User: How does this nanobody sit on its target, a YolD-like family protein from Paenibacillaceae?

Target: MKMMNVAKRPERDESDLEELGDKLGEAKHERSEMLLTVWGKSEVIRGRIVELDANTRKVHVTQFGGEMVKIPFMDIMRAENSGA

Starting design: EVQLVESGGGLVQPGGSLTLSCAASGFISDFLFVAWYRQAPGKKRELVAFIIEDDFQIYMDSVKGRFTISRDNAKNSVYLQMNSLRAEDTAVYYCAARRRGRSFDSWGQGTLVTVSS

This is the structural model for those sequences.
Amino acid sequence: MKMMNVAKRPERDESDLEELGDKLGEAKHERSEMLLTVWGKSEVIRGRIVELDANTRKVHVTQFGGEMVKIPFMDIMRAENSGA
Amino acid sequence: EVQLVESGGGLVQPGGSLTLSCAASGFISDFLFVAWYRQAPGKKRELVAFIIEDDFQIYMDSVKGRFTISRDNAKNSVYLQMNSLRAEDTAVYYCAARRRGRSFDSWGQGTLVTVSS
């Protein structure tokens, strides 16, 4: 079971949002596999960025096996290349 | 080498609107990240909004719902539509663009927006 009693999401720092945006744009362009730390989830999401959906402000990630998850951009607390 | 030039600033009343433009001298399509920043007198430059790729927009809370950022790669331009302007929006506005994982490659000179009765 993922964390059930989640504290309020921390305020997002400008430099963190800039870095996140840059990393996700690059990852989609390069088709890089990413490890995403998401607010309110205990497990890291691993996958490739397939869409940045402007209508919903969600990042669409395809995981191994083809499952797609849609994650609000503002809930992504950290993004890093899976090969790190 | 890409150069950016902002325009469209001016004096406007509270509640008014302005559209800022940022024209690039080269292909802005090479940049996956474009943004508008602003700097009020005596304050640090702050992020206003940015676009990832062509249309994925993120806004800081202070402007969300009032400002719209967009880009037009065919015209090598970035825009900031500002509505419902307030005195605290008074600042010099800067356009910036950068390639993946690098410091900003290009900054403009800025365009002054003054919101005053």
């Amino acid at each position: 079971m993922k964390m059930m009693n989640v504290a309020k999401r921390p305020e997002r720092d400008e430099s963190d949002l800039e870095e996140l945006g840059d990393k996700l744009g690059e990852a989609k362009h390069e088709r890089s596999e990413m490890l995403l730390t998401v607010w309110g989830k205990s497990e890291v999401i691993r996958g490739r960025i397939v869409e940045l959906d402007a209508n919903t402000r969600k990042v669409h990630v395809t995981q191994f096996g083809g499952e797609m998850v849609k994650i609000p951009f503002m809930d992504i607390m950290r993004a890093e290349n899976s090969g790190a | 080498e890409v150069q950016l030039v902002e325009s469209g600033g001016g004096l406007v009343q509270p509640g008014g609107s302005l559209t800022l433009s940022c024209a690039a001298s080269g292909f802005i399509s090479d940049f996956l990240f474009v943004a508008w920043y602003r700097q009020a007198p005596g304050k640090k430059r702050e992020l206003v909004a940015f676009i990832i790729e062509d249309d994925f927009q993120i806004y800081m809370d202070s402007v969300k719902g009032r400002f719209t950022i967009s880009r037009d790669n065919a015209k090598n331009s970035v825009y900031l539509q500002m509505n419902s302007l307030r005195a605290e929006d008074t600042a010099v506005y800067y356009c910036a663009a950068r390639r993946r994982g690098r410091s900003f490659d290009s900054w403009g000179q800025g365009t002054l927006v003054t919101v005053s009765s």

Advisor: Structures and binding effects here all come from computational prediction, not measurement. Numbering is sequential along each chain.

Binder F33, F50, I52, F56 and I58 cover a patch around target L17, G21, L52 and F73. At its edges, binder E53, R98 and R100 form salt bridges with target K28, D22 and E30 respectively, while binder Y37 and Q57 hydrogen-bond to target E18 and R57. This design is our first reference.

User: Would the R98K/R100K variant bind less well than the reference?

Advisor: No, it is predicted to bind better and becomes the reference. K98 keeps the bridge to target D22 and adds packing there. K100 still touches target H29 but loses that hydrogen bond and the E30 bridge, so the contacts don't fully explain the gain.

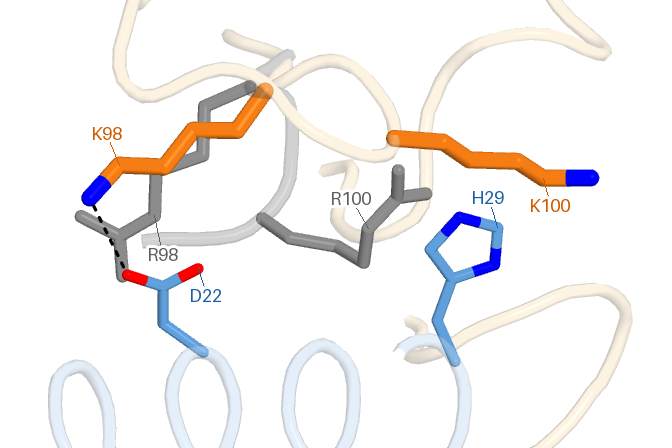
R98K/R100K near target D22 and H29, old binder overlaid on the new pose, with old side chains gray, new orange and target residues blue. Each close-up shows one of several predicted models, with close polar atoms joined by dashes; a bond that most other predictions lack is treated as absent in the text.

User: Is L32I/F33L/F56W/K100A worth synthesizing for tighter binding?

Advisor: No, predicted binding is far worse, with no reliable placement. Tryptophan may be too bulky for F56's niche by target L52 and F73, though any of these replacements could contribute.

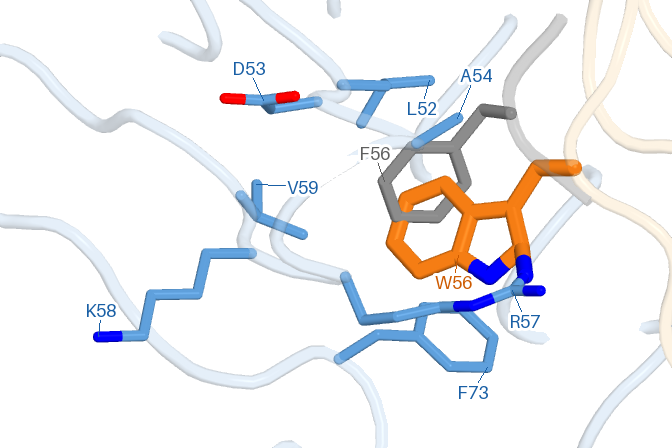
F56W beside target L52, R57 and F73.

User: If the reference acquires F33S/I58V, which way does binding move?

Advisor: Sharply downward, in the prediction. S33 hydrogen-bonds to target D22 but gives up the ring's packing across E18, G21 and D22. V58 still meets target F73, making the missing ring the likelier cause.

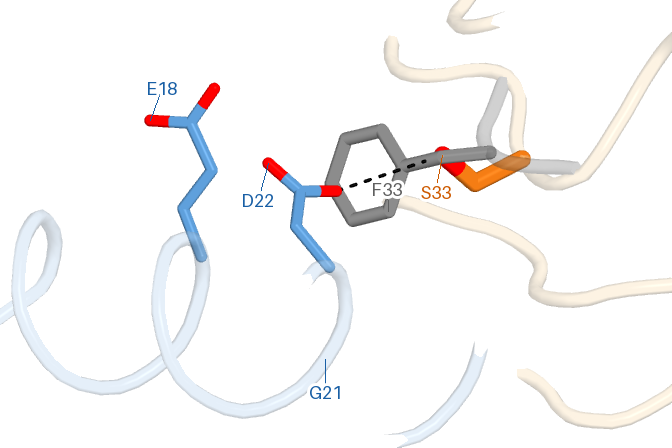
F33S beside target E18, G21 and D22.

User: Should F50W/D55E be avoided?

Advisor: Yes, modelled binding drops steeply and the pose becomes uncertain. Binder F50 normally fits against target L17, G21 and F73, where a larger ring may lack room. D55E's share is unknown.

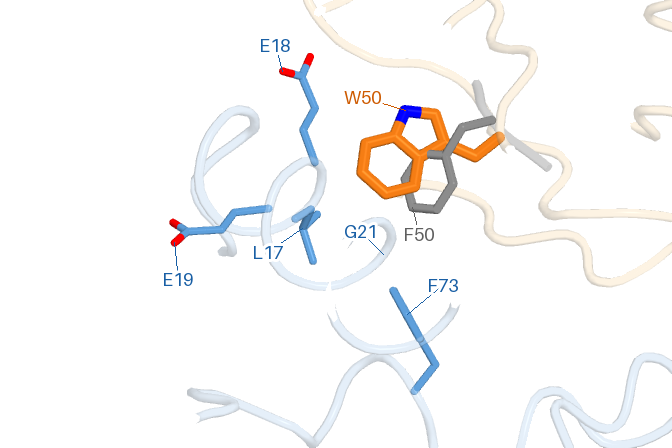
F50W beside target L17, G21 and F73.

User: Does F50I/G101N improve or worsen binding?

Advisor: It worsens predicted binding. I50 touches target E18 instead of L17, G21 and F73. A new hydrogen bond from N101 to target E26 apparently cannot make up for that lost coverage.

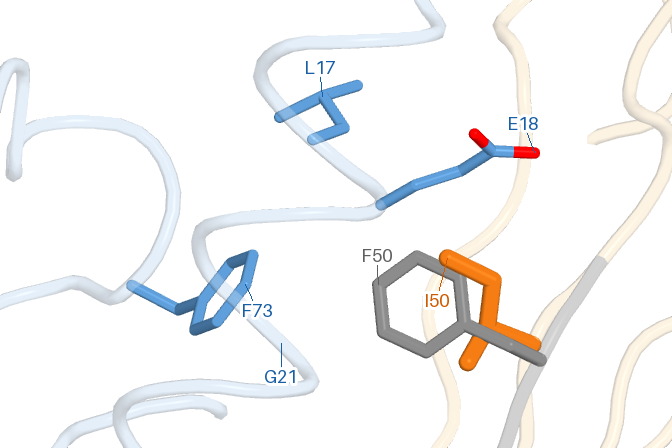
F50I beside target L17, E18, G21 and F73.

User: Does I52L/D55K weaken binding?

Advisor: No, computed binding is about the same, so the reference stays. Leucine, similarly sized and hydrophobic, keeps isoleucine's contacts with target G21 and L52. Where binder D55 rests against target A54, lysine only grazes A54 and R57.

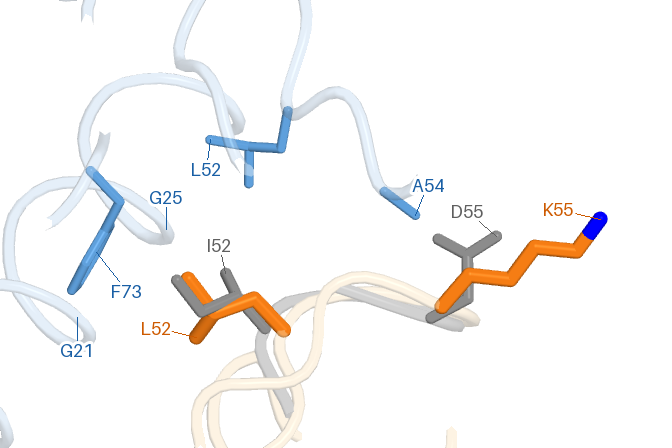
I52L/D55K beside target G21, L52 and A54.

User: Would F50Y/E53M/F56W/Q57K bind less well than the reference?

Advisor: Yes, far less well by prediction, with no dependable pose. Both central rings grow, and methionine cannot keep E53's salt bridge to target K28. Their separate effects remain unresolved.

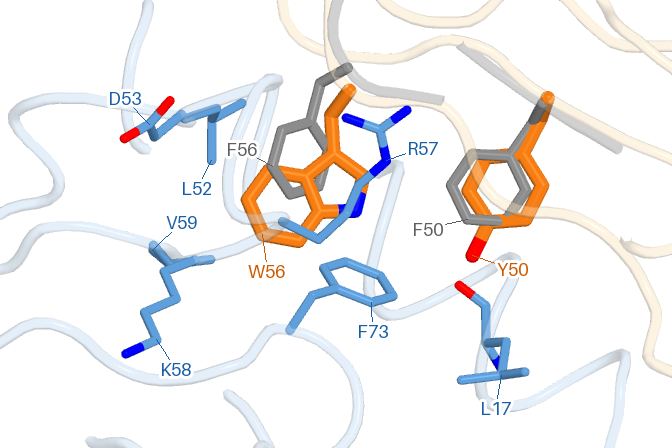
F50Y/F56W overlaid on the earlier pose, near target L17, L52 and F73.

User: Is F50L/I52N/F56E/G101K worth making for a tighter grip?

Advisor: No, it is expected to bind far worse and finds no convincing fit. Asparagine and glutamate replace hydrophobic side chains facing target L52, and burying such polar groups is probably costly.

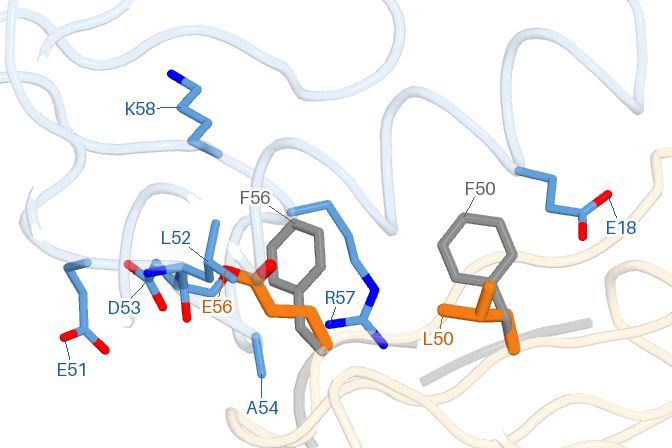
F50L/F56E overlaid on the earlier pose, near target E18, L52 and R57.

User: Where would binding move with E53Q/D55Y/F56T/K98R?

Advisor: Far downward, as modelled, and the binder's position is unclear. Losing the charge facing target K28 and the ring against target F73 may both matter.

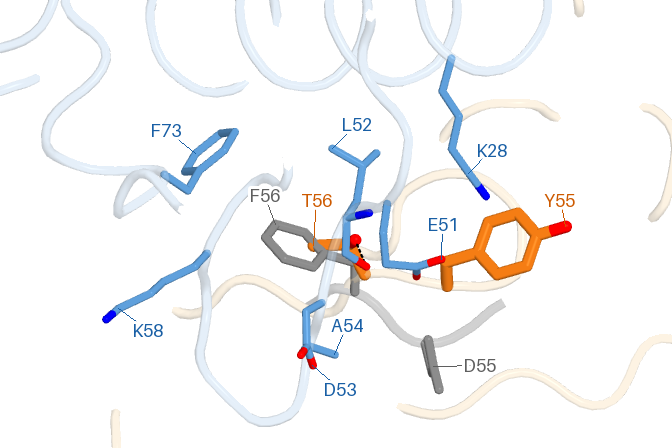
D55Y/F56T beside target L52, A54 and F73.

User: Should I avoid L32Q/I52H/F56Q/G101Q?

Advisor: Yes, predicted binding falls heavily, leaving no trustworthy pose. Binder L32, I52 and F56 all become more polar, plausibly undoing their packing against target H29, G21 and F73.

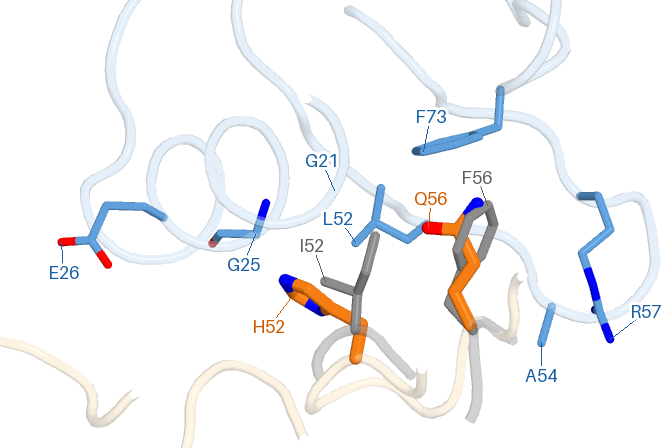
I52H/F56Q overlaid on the earlier pose, near target G21, L52 and F73.

User: Does L32D/I52T/F56R/G101A help or hurt?

Advisor: It badly hurts computed binding, and no clear arrangement emerges. R56 would put a positive charge near target R57 while removing an aromatic ring, one possible cause among several.

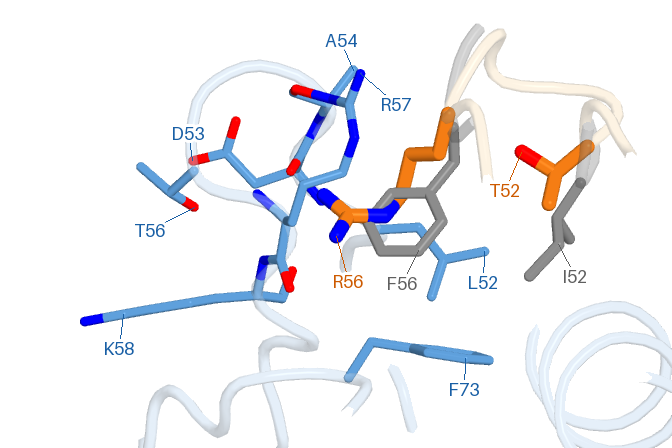
I52T/F56R overlaid on the earlier pose, near target L52, R57 and F73.

User: Does F33L/I52V/E53G/R102G weaken binding?

Advisor: Yes, it is predicted to. L33 keeps target D22 but loses E18 and G21, and G53 loses the bridge to target K28. These seem likelier causes than V52, which retains its contacts, or position 102, which has no steady contact either way.

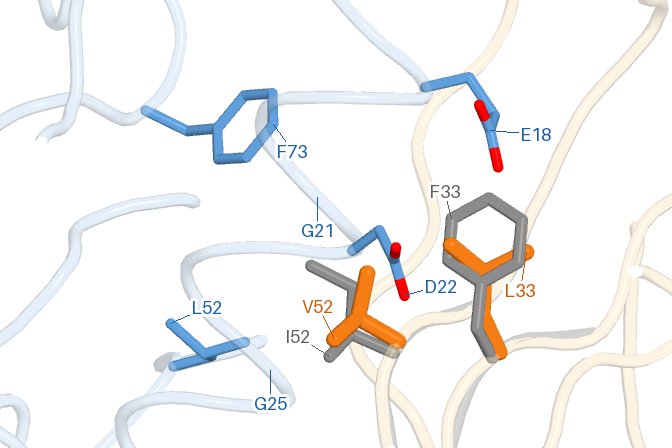
F33L/I52V beside target G21, D22 and L52.

User: Would L32Y/F33L/E53G/K100Y bind less well than the reference?

Advisor: Yes, modelled binding is much weaker. Y32 trades target H29 for G25 and hydrogen bonds to D22, while Y100 adds contact with target E26. However, L33 and G53 repeat their losses, and binder Y37 lets go of target E18. The new contacts apparently cannot compensate.

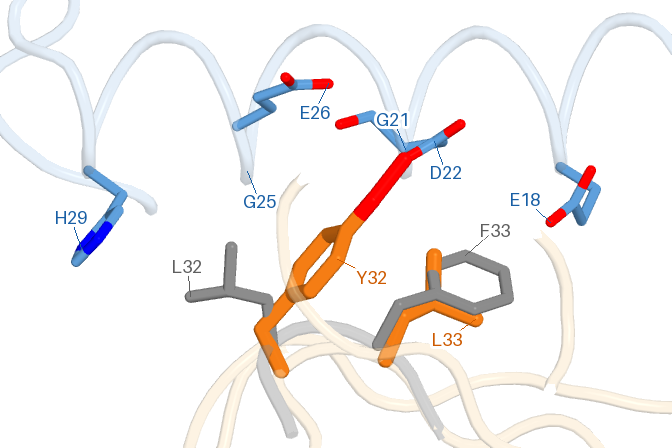
L32Y/F33L beside target E18, D22 and G25.

User: Is L32K/I52V/K100Y/D105Y worth synthesizing for tighter binding?

Advisor: Yes, likely so: it is predicted to bind better and becomes the reference. K32 leaves target H29 for salt bridges with D22 and E26. Unlike D105, Y105 reaches target E18, taking over the packing and hydrogen bond from binder Y37. V52 and Y100 keep their predecessors' partners. Lysine and a hydrogen-bonding ring plausibly suit this acidic helix, but no single replacement can be credited.

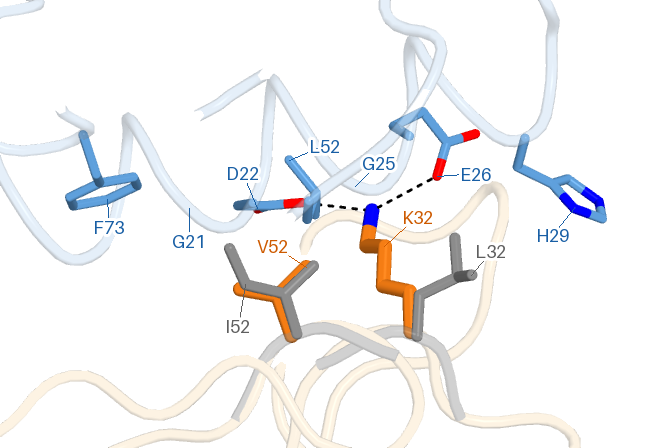
L32K/I52V beside target G21, D22, E26 and L52.

User: If this reference acquires K32A/V52P, which way does binding go?

Advisor: Steeply downward, by prediction. A32 loses both salt bridges and only brushes target E26. P52 keeps target G21 but loses target L52, and binder F50 parts from target F73, suggesting that proline may also distort the loop.

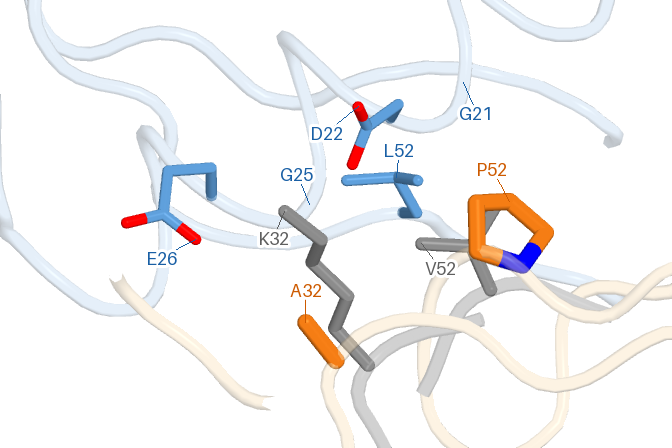
K32A/V52P beside target D22, E26 and L52.

User: Should Q57W/K98R/Y100H/Y105K be avoided?

Advisor: Yes, expected binding drops greatly. H100 gains hydrogen bonds to target E26, H29 and E30, K105 bridges to target E18, and R98 swaps target E18 for E26. Yet binder K32 loses both bridges, and W57 loses a hydrogen bond to target R57. The positive side chains may be competing for the same acids.

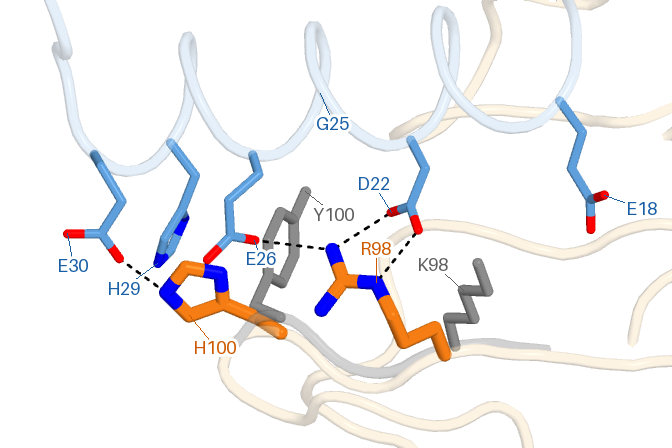
K98R/Y100H beside target D22, E26, H29 and E30.

User: Does K32L/D55W/Q57W/Y105N improve or worsen binding?

Advisor: It greatly worsens predicted binding, with no credible pose. Leucine cannot form salt bridges with target D22 and E26, asparagine may fall short of target E18, and the tryptophans could crowd target A54 and R57.

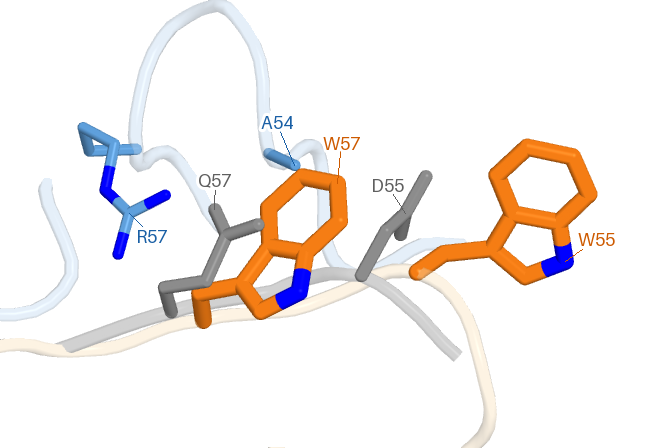
D55W/Q57W beside target A54 and R57.

User: Does F33D/F50W weaken binding?

Advisor: Yes, severely in the prediction. D33 exchanges ring packing for a negative charge near target D22, which probably repels it. W50 keeps only target E18, losing L17, G21 and F73.

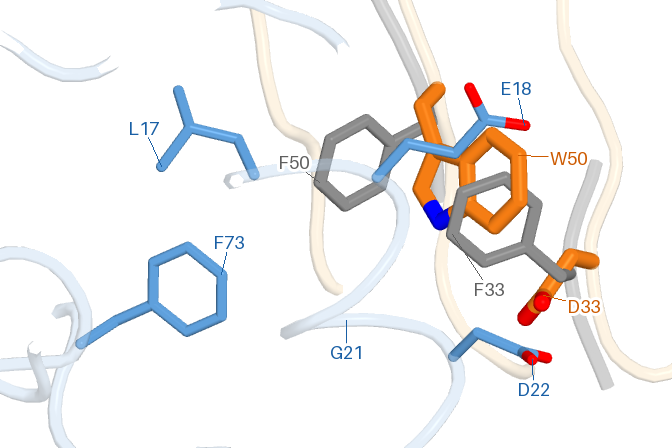
F33D/F50W beside target L17, E18, D22 and F73.

User: Which design comes out best, and what does this target want?

Advisor: The best carries L32K/I52V/R98K/R100Y/D105Y. It has a confidently modelled interface and is predicted to bind far better than the start.

Final design: EVQLVESGGGLVQPGGSLTLSCAASGFISDFKFVAWYRQAPGKKRELVAFIVEDDFQIYMDSVKGRFTISRDNAKNSVYLQMNSLRAEDTAVYYCAAKRYGRSFYSWGQGTLVTVSS

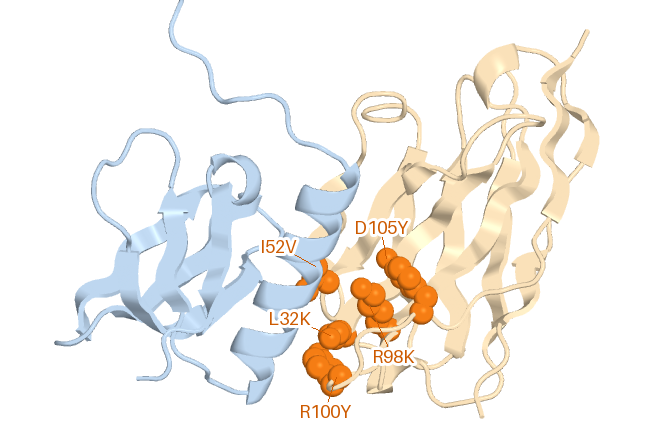
The final complex, with target pale blue, binder pale orange and side chains differing from the start as orange spheres.

The predictions favor phenylalanines at binder positions 33, 50 and 56, covering target L17, G21, L52 and F73. Every variant replacing one fares worse, although always alongside other replacements. Binder position 52 suits isoleucine, leucine or valine.

Around that core, they favor complementary charges and hydrogen bonds: binder K32, K98 and Y105 facing the target's acidic E18, D22 and E26, binder E53 opposite target K28, and binder Q57 at target R57. They argue against polar or oversized side chains in the core, proline at binder position 52, and negative charge beside target D22. Extra polar contacts at the rim do not appear to repay lost core packing.